Substitutions in a minibinder designed against uridine kinase

The target was uridine kinase from Eubacteriales.

Target sequence: MISQILQAIRSLPQDHPAVVAIDGRCASGKTTLAARLKQELHCPVFPLDDFFLRPEQRTPQRLAQPGGNVDYERFAQEVLLPWREGKPFFYRPYNCHTQAFDPAVWVSPGTLAIAEGSYSCHPAFWEQADLHLFLTVDPTVQQQRILARNGPEGWKVFQSKWIPLEERYFTAFSIPQRCELCFDTTNFSFK

Starting binder sequence: MTEQEFIDEIRRILKENPEERSRELEFLKSAVENPKENFLTDDPDVARALKKEAEELIREFEGQ

The predicted pose of the binder on its target:
């Protein structure tokens, strides 16, 4: 997996700041993969988890849209477009657990960045990524990983809310079918 | 954007959000102590400038 991804990255055009999007199912290992690539390539990682909607944006009409729970407008405007311009910028992570912004993050220009998280391949900014990865995992292993990570009460929320939202998004925009590279991590050991 | 422009933007946020000021200052202190989380740069001169400006900003708001 890693060697194939590194080879694909090395083949990317070098005439603009590049973006690799890592989309996929929750508990498929996206964060671990992004951390490994960050270590190998010395590149920033922009987590989609910092870009969920603020409370005032959560209208029924917005939440009914596939991927509508993500502030994909803000991610495009604050992160991906400035990254492509190749000048220093900043963005403000939103923490959905505290319902507050976290500290502003300074970003120096560079040659490669990773956008990581479910919804990283959203149609609103698909064209701002040069490589689209999709990570998946069998539902049984996904459940086991979420139980181990988040406990039984956390699993209930993922099962009833977060997983259905992701699956609706994947289906509506054919995300797994459109990504250039897809990996099944069911048999992977993450440690 | 320059390091000073970034710090000026944080100063503006601190001024406009007085209810969140203590929390924002604690975050800024954390960024100074562990810059790899908030100062995404491989340039040591940029990192040093950001840290220096952030420390001055912390002192400005805690000195009042």
């Amino acid at each position: 997996m890693i060697s194939q991804i590194l080879q694909a990255i090395r083949s990317l055009p070098q005439d603009h700041p590049a973006v690799v999007a890592i989309d996929g199912r929750c508990a498929s290992g996206k964060t671990t993969l992004a951390a490994r690539l960050k270590q190998e390539l010395h590149c920033p990682v922009f987590p989609l988890d910092d870009f969920f909607l603020r409370p005032e944006q959560r209208t029924p009409q917005r939440l009914a849209q596939p991927g509508g729970n993500v502030d994909y407008e803000r991610f495009a405007q604050e992160v991906l477009l400035p990254w492509r311009e190749g000048k220093p910028f900043f963005y403000r992570p939103y923490n959905c657990h505290t319902q507050a912004f976290d500290p502003a993050v300074w970003v120096s220009p560079g040659t490669l960045a990773i956008a990581e998280g479910s919804y990283s391949c959203h149609p609103a900014f698909w064209e701002q990524a040069d490589l689209h990865l999709f990570l998946t995992v069998d539902p049984t292993v996904q459940q086991q990983r979420i139980l181990a990570r988040n406990g039984p009460e956390g699993w209930k929320v993922f099962q009833s809310k977060w997983i259905p939202l992701e699956e609706r998004y994947f289906t509506a925009f054919s995300i797994p079918q459109r990504c250039e590279l897809c990996f099944d991590t069911t048999n992977f050991s993450f440690k | 954007m320059t390091e000073q422009e970034f710090i000026d933007e944080i100063r503006r946020i601190l001024k406009e959000n007085p209810e969140e000021r203590s929390r924002e200052l604690e975050f800024l202190k954390s960024a100074v102590e562990n810059p790899k989380e908030n100062f995404l740069t491989d340039d040591p001169d940029v990192a040093r400038a950001l840290k220096k400006e952030a420390e001055e900003l912390i002192r400005e708001f805690e000195g009042q």

All structures and outcomes described here were computed, and none was confirmed by experiment.

Round 1. The p.Leu50Lys variant was predicted to be a severely impaired binder, and the starting design remained the incumbent. Leu50, in the binder's third helix, had packed against target Trp106, whereas the lysine variant could not be placed on the target with confidence. A flexible, charged side chain was probably a poor replacement for a hydrophobic one beside the indole ring.

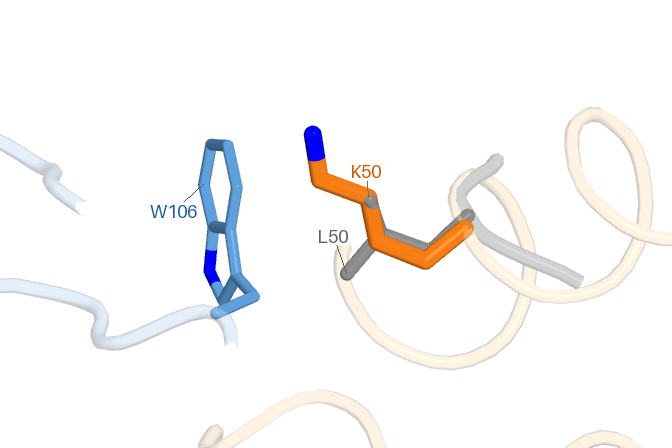
Close-up of p.Leu50Lys laid onto the earlier design's pose, with the old side chain in gray, the new one in orange and target Trp106 in blue. Only one of the repeated predictions is pictured each time, with dashes for its possible hydrogen bonds; a bond that most other predictions lack is treated as absent in the text.

Round 2. With p.Phe39Ile/p.Leu40Ala, the target was expected to be held far more weakly, and both substitutions were discarded. In a binder loop, Phe39 had only grazed target Trp106, while Leu40 had rested on target Val105 and Val107 and formed backbone hydrogen bonds with Trp106 and Ser108. No reliable complex emerged. Alanine would offer the valines much less nonpolar surface, but the two effects could not be separated.

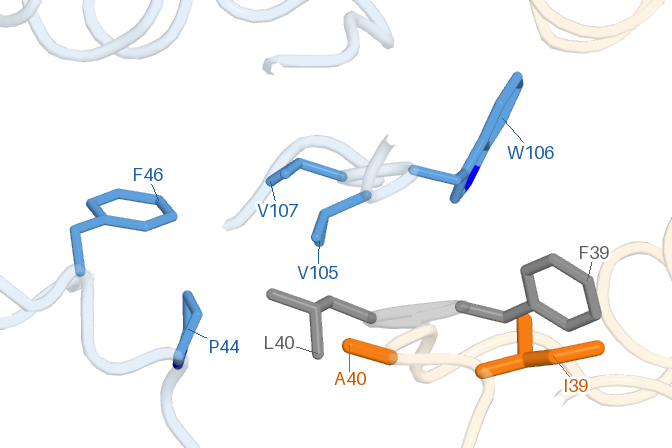
Close-up of p.Phe39Ile/p.Leu40Ala on the earlier design's pose, with target Pro44, Phe46, Val105, Trp106 and Val107.

Round 3. The p.Phe27Leu variant was modelled as a far worse binder than the incumbent and was set aside. Phe27, in the binder's second helix, had lain against target Pro103; with leucine, the binder's position became uncertain. Aromatic faces stack well on proline rings, so hydrophobicity alone may have been insufficient here.

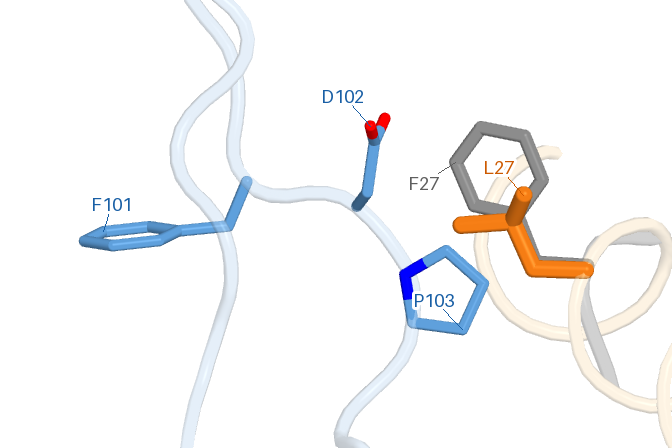
Close-up of p.Phe27Leu on the earlier design's pose, with target Phe101, Asp102 and Pro103.

Round 4. For p.Arg23Lys, the predicted binding outlook was positive, and the variant became the incumbent. Arg23, in the binder's second helix, had made only marginal contact with the target loop at Ala100, Phe101 and Asp102. Lys23 formed a salt bridge with Asp102 and packed against Pro103. Since both residues are positively charged, the gain probably came from the slimmer lysine fitting this loop better.

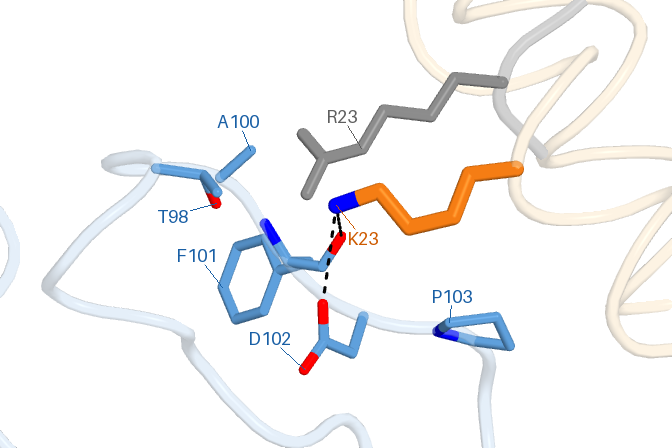
Close-up of p.Arg23Lys with target Thr98, Ala100, Phe101, Asp102 and Pro103.

Round 5. The expectation for p.Thr2Ile/p.Leu40Val was that it greatly weakened binding, so neither substitution was kept. Thr2, in the binder's N-terminal loop, had scarcely reached target Trp106, whereas Leu40 had both packed on and hydrogen-bonded to the target segment from Val105 to Ser108. The variant had no dependable placement. Shortening Leu40 was again a plausible cause, although a contribution from Ile2 could not be excluded.

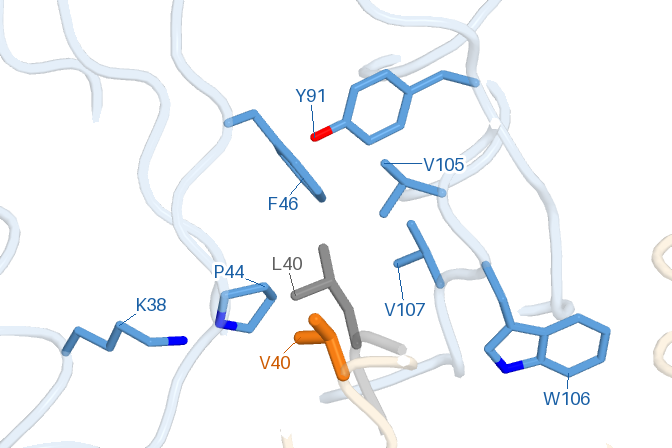
Close-up of p.Leu40Val from the p.Thr2Ile/p.Leu40Val variant on the earlier design's pose, with target residues including Pro44, Phe46, Val105 and Val107.

Round 6. The p.Phe6Met substitution was flagged for a large predicted affinity loss and was rejected. From the binder's first helix, Phe6 had packed against target Phe90, Ala104, Val105 and Trp106. With methionine, no convincing arrangement of the two chains was found. A flexible thioether chain presumably could not replace a flat, rigid ring in this partly aromatic patch.

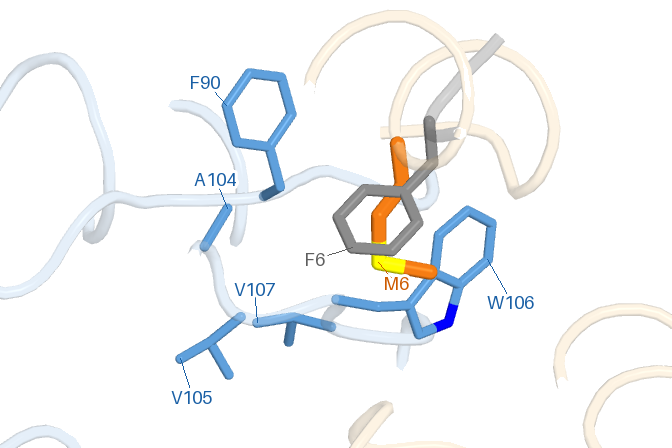
Close-up of p.Phe6Met on the earlier design's pose, with target Phe90 and Ala104 through Val107.

Round 7. The p.Phe39Leu variant was computed to be a strongly impaired binder and was dropped. In the incumbent, this binder loop residue packed against target Trp106, more fully than at the start, but the leucine variant gave no trustworthy complex. The ring may have been needed to meet the tryptophan or to shape the loop carrying Leu40. The result also suggested that losing Phe39 could have contributed in round 2.

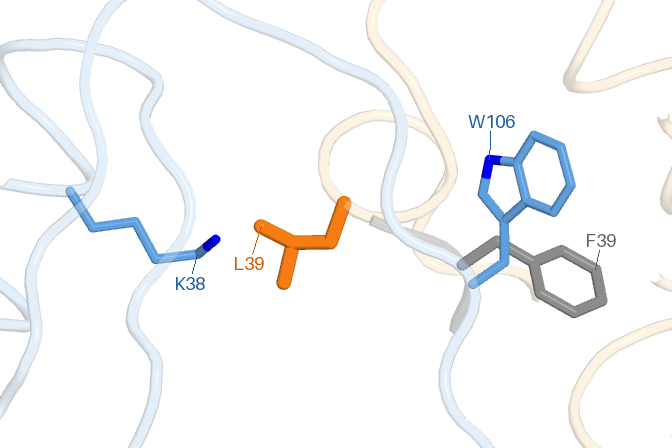
Close-up of p.Phe39Leu on the earlier design's pose, with target Lys38 and Trp106.

Round 8. A binder carrying p.Glu20Met/p.Phe27Ile was predicted to hold the target much more weakly, and the incumbent stood. Both positions lay in the binder's second helix, where Glu20 had formed a salt bridge with target Arg92 and Phe27 had covered target Pro103. The variant's docking was unresolved. It lacked both the charge and the ring, and although round 3 made the ring a likely factor, neither loss was isolated here.

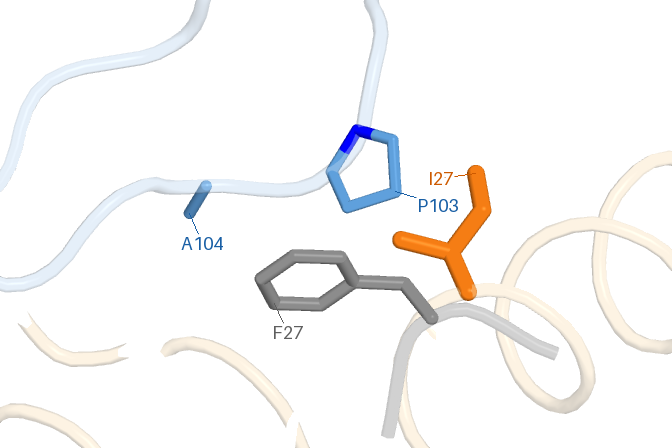
Close-up of p.Phe27Ile from the p.Glu20Met/p.Phe27Ile variant on the earlier design's pose, with target Pro103 and Ala104.

Round 9. The p.Phe6Ile variant was predicted to bind far worse than the incumbent and was not retained. The packing of binder Phe6 on target Phe90 and Ala104 through Trp106 gave way to an uncertain pose. Isoleucine is hydrophobic but lacks an aromatic face, and its beta branch may also have suited the helix less well.

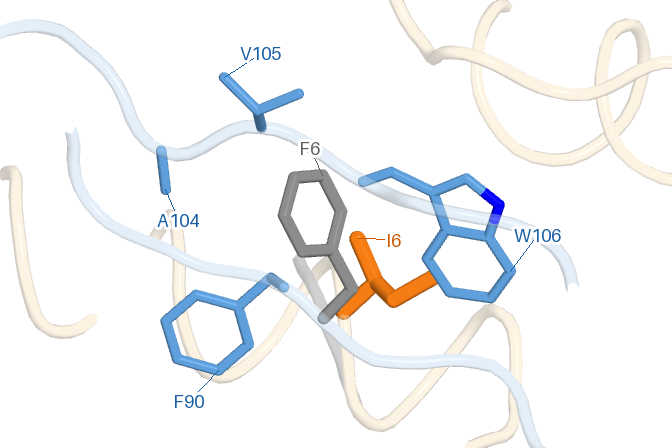
Close-up of p.Phe6Ile on the earlier design's pose, with target Phe90, Ala104, Val105 and Trp106.

Round 10. For p.Phe6Val, the computed binding outlook was strongly negative, and Phe6 stayed. No reliable placement was obtained, and valine was probably too short to span the target patch between Phe90 and Trp106. Methionine, isoleucine and valine had now fared alike, which pointed to a need for an aromatic ring at this binder position.

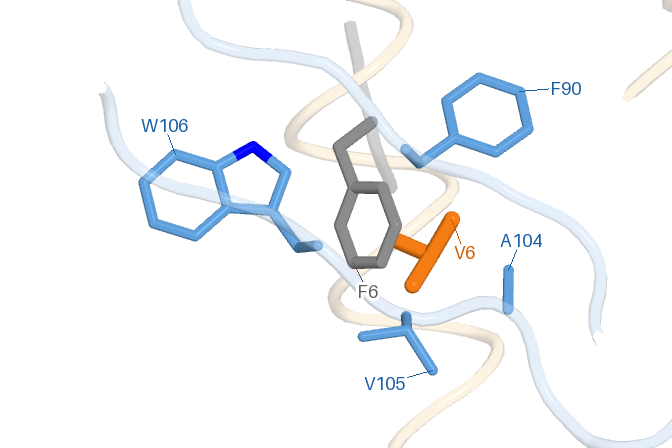
Close-up of p.Phe6Val with target Phe90, Ala104, Val105 and Trp106.

Round 11. The prediction for p.Glu3Ile/p.Glu5Asp was that it strengthened binding, and both substitutions joined Lys23 in the new incumbent. In the binder's first helix, Ile3 packed against target Trp106 as Glu3 had, while neither Glu5 nor Asp5 made a persistent contact with the target. A nonpolar side chain would plausibly suit the indole better than a carboxylate, but neither substitution was tested alone, so the gain belonged to the pair.

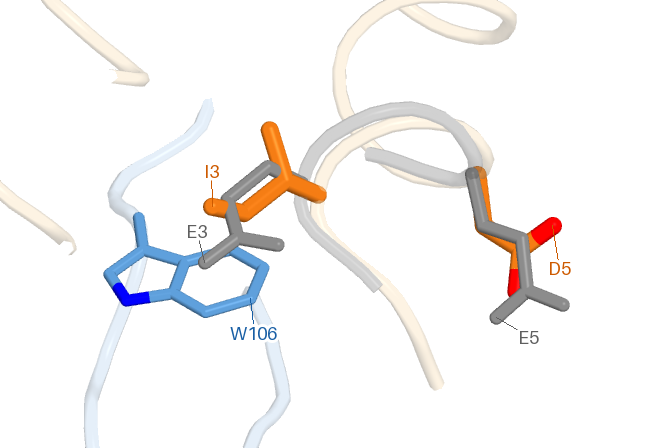
Close-up of p.Glu3Ile/p.Glu5Asp with target Trp106.

Round 12. The p.Glu9Ile substitution drew a flag for a steep drop in predicted affinity and was discarded. Glu9, in the binder's first helix, had leaned on target Phe90, and the isoleucine variant could not be positioned with confidence. The contacts did not explain this, since isoleucine might have been expected to suit a phenyl ring. The reach or polar tip of glutamate may have mattered.

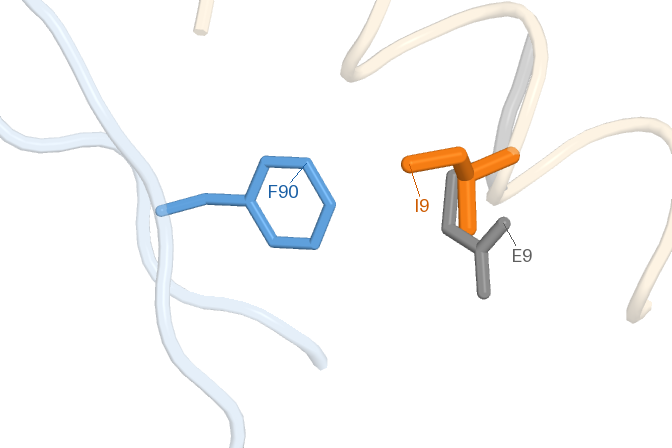
Close-up of p.Glu9Ile on the earlier design's pose, with target Phe90.

Round 13. The p.Met1Pro variant was modelled as a roughly equivalent binder and did not displace the incumbent. At the binder's N-terminus, Met1 had packed against target Pro88, Phe89, Phe90 and Trp106. The more compact Pro1 kept these contacts except the one with Trp106. That contact appeared dispensable, perhaps because other binder residues already surrounded the tryptophan.

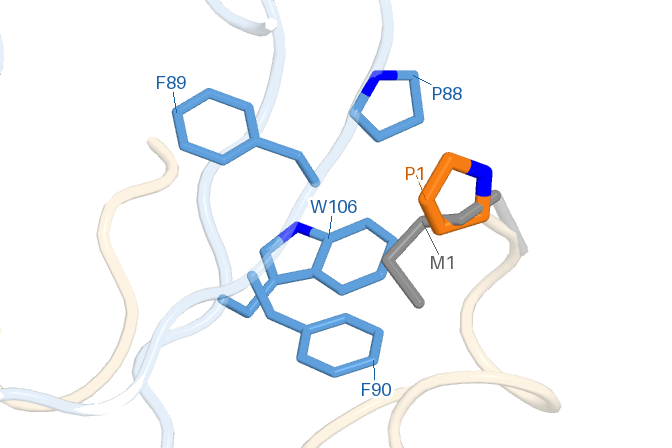
Close-up of p.Met1Pro with target Pro88, Phe89, Phe90 and Trp106.

Round 14. With p.Glu20Tyr, the target was expected to be held more weakly, and the substitution was not adopted. Binder Glu20 had formed a salt bridge with target Arg92, whereas Tyr20 instead hydrogen-bonded to the backbone of target Asp102. The neutral bond apparently did not compensate for the lost charge pair, a reading also compatible with the removal of this glutamate in round 8.

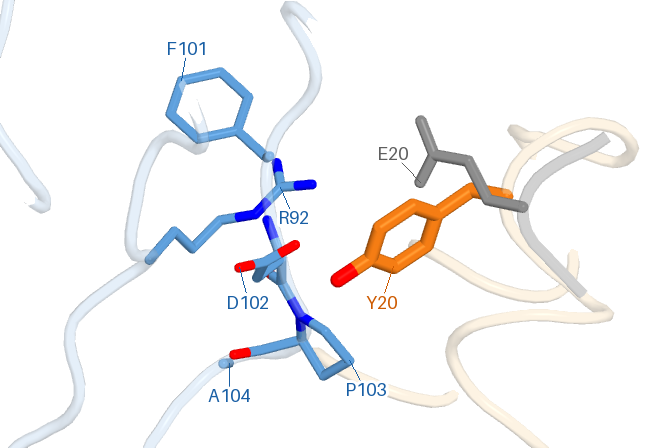
Close-up of p.Glu20Tyr with target Arg92 and Phe101 through Ala104.

Round 15. The p.Asn38Ile/p.Thr41Tyr variant was computed to be a much poorer binder than the incumbent and was rejected. Both positions lay in the binder loop carrying Leu40. Asn38 had hydrogen-bonded to the target backbone in the starting design but had no stable contact in the incumbent, while Thr41 still hydrogen-bonded to target Ser108. The variant yielded no dependable complex. Bulky tyrosine may have broken the Ser108 bond, or isoleucine may have distorted the loop.

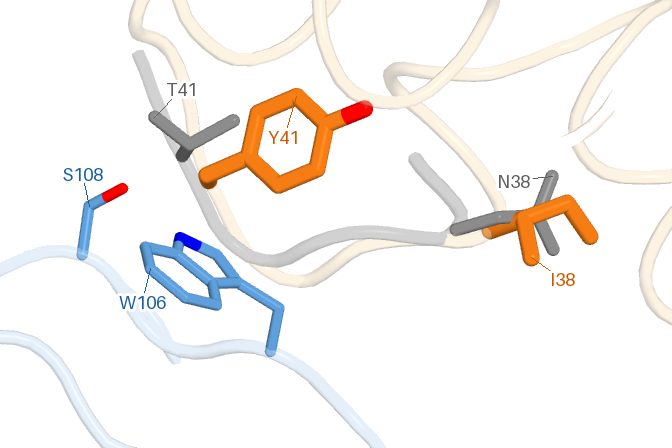
Close-up of p.Asn38Ile/p.Thr41Tyr with target Trp106 and Ser108.

Round 16. For p.Phe6Tyr, the predicted binding outlook was strongly positive, and the variant became the incumbent. Binder Tyr6 preserved the packing of Phe6 against target Phe90, Ala104, Val105 and Trp106 and added a hydrogen bond to the Ala104 backbone, presumably through its hydroxyl. Nearby, binder Met1 gained a backbone hydrogen bond with target Pro88 while losing its packing on Pro88 and Trp106. Unlike the earlier replacements at position 6, tyrosine kept the ring, and the added polar anchor probably accounted for much of the gain.

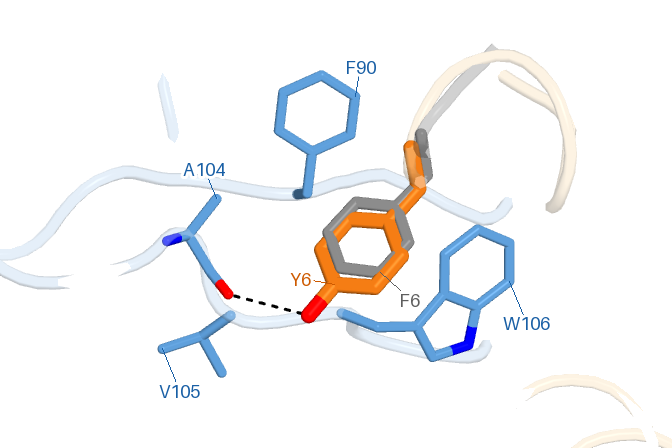
Close-up of p.Phe6Tyr with target Phe90, Ala104, Val105 and Trp106.

The best design overall carried p.Glu3Ile/p.Glu5Asp/p.Phe6Tyr/p.Arg23Lys. It was predicted to bind far better than the starting design, and its interface was modelled with confidence.

Final binder sequence: MTIQDYIDEIRRILKENPEERSKELEFLKSAVENPKENFLTDDPDVARALKKEAEELIREFEGQ

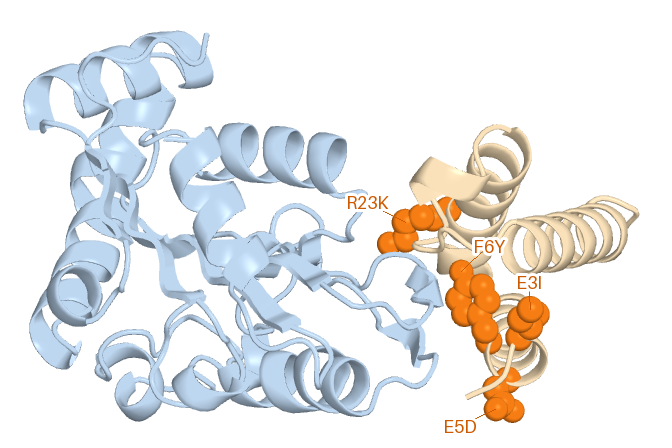
The whole final complex, with the target in pale blue, the binder in pale orange and the side chains that differ from the start as orange spheres.

Taken together, the predictions favored a binder that covered the target's strand residues Phe90 and Trp106 with nonpolar and aromatic side chains. Binder position 6 called for an aromatic ring, preferably tyrosine, which also bonded to the target's Ala104 backbone. Binder Ile3, Val46 and Leu50 surrounded Trp106, although Ile3 was tested only together with Asp5. Along the adjoining target loop, the predictions favored lysine at binder position 23 to pair with Asp102 and phenylalanine at position 27 to cover Pro103.

They also favored leaving the binder loop from Asn38 to Thr41 intact. In the final design, its Leu40 packed against target Pro44, Phe46, Val105 and Val107 and made backbone hydrogen bonds with Trp106 and Ser108, while Thr41 also bonded to Ser108. Of these loop residues, only Phe39 was tested alone. Glutamate was preferred at binder positions 9 and 20, although the salt bridge from Glu20 to target Arg92 was not evident in the final complex, and position 1 tolerated proline. The changes to avoid, on these predictions, were aliphatic replacements for the rings at binder positions 6, 27 and 39, lysine at position 50, isoleucine at position 9 and, less certainly, any shortening of Leu40.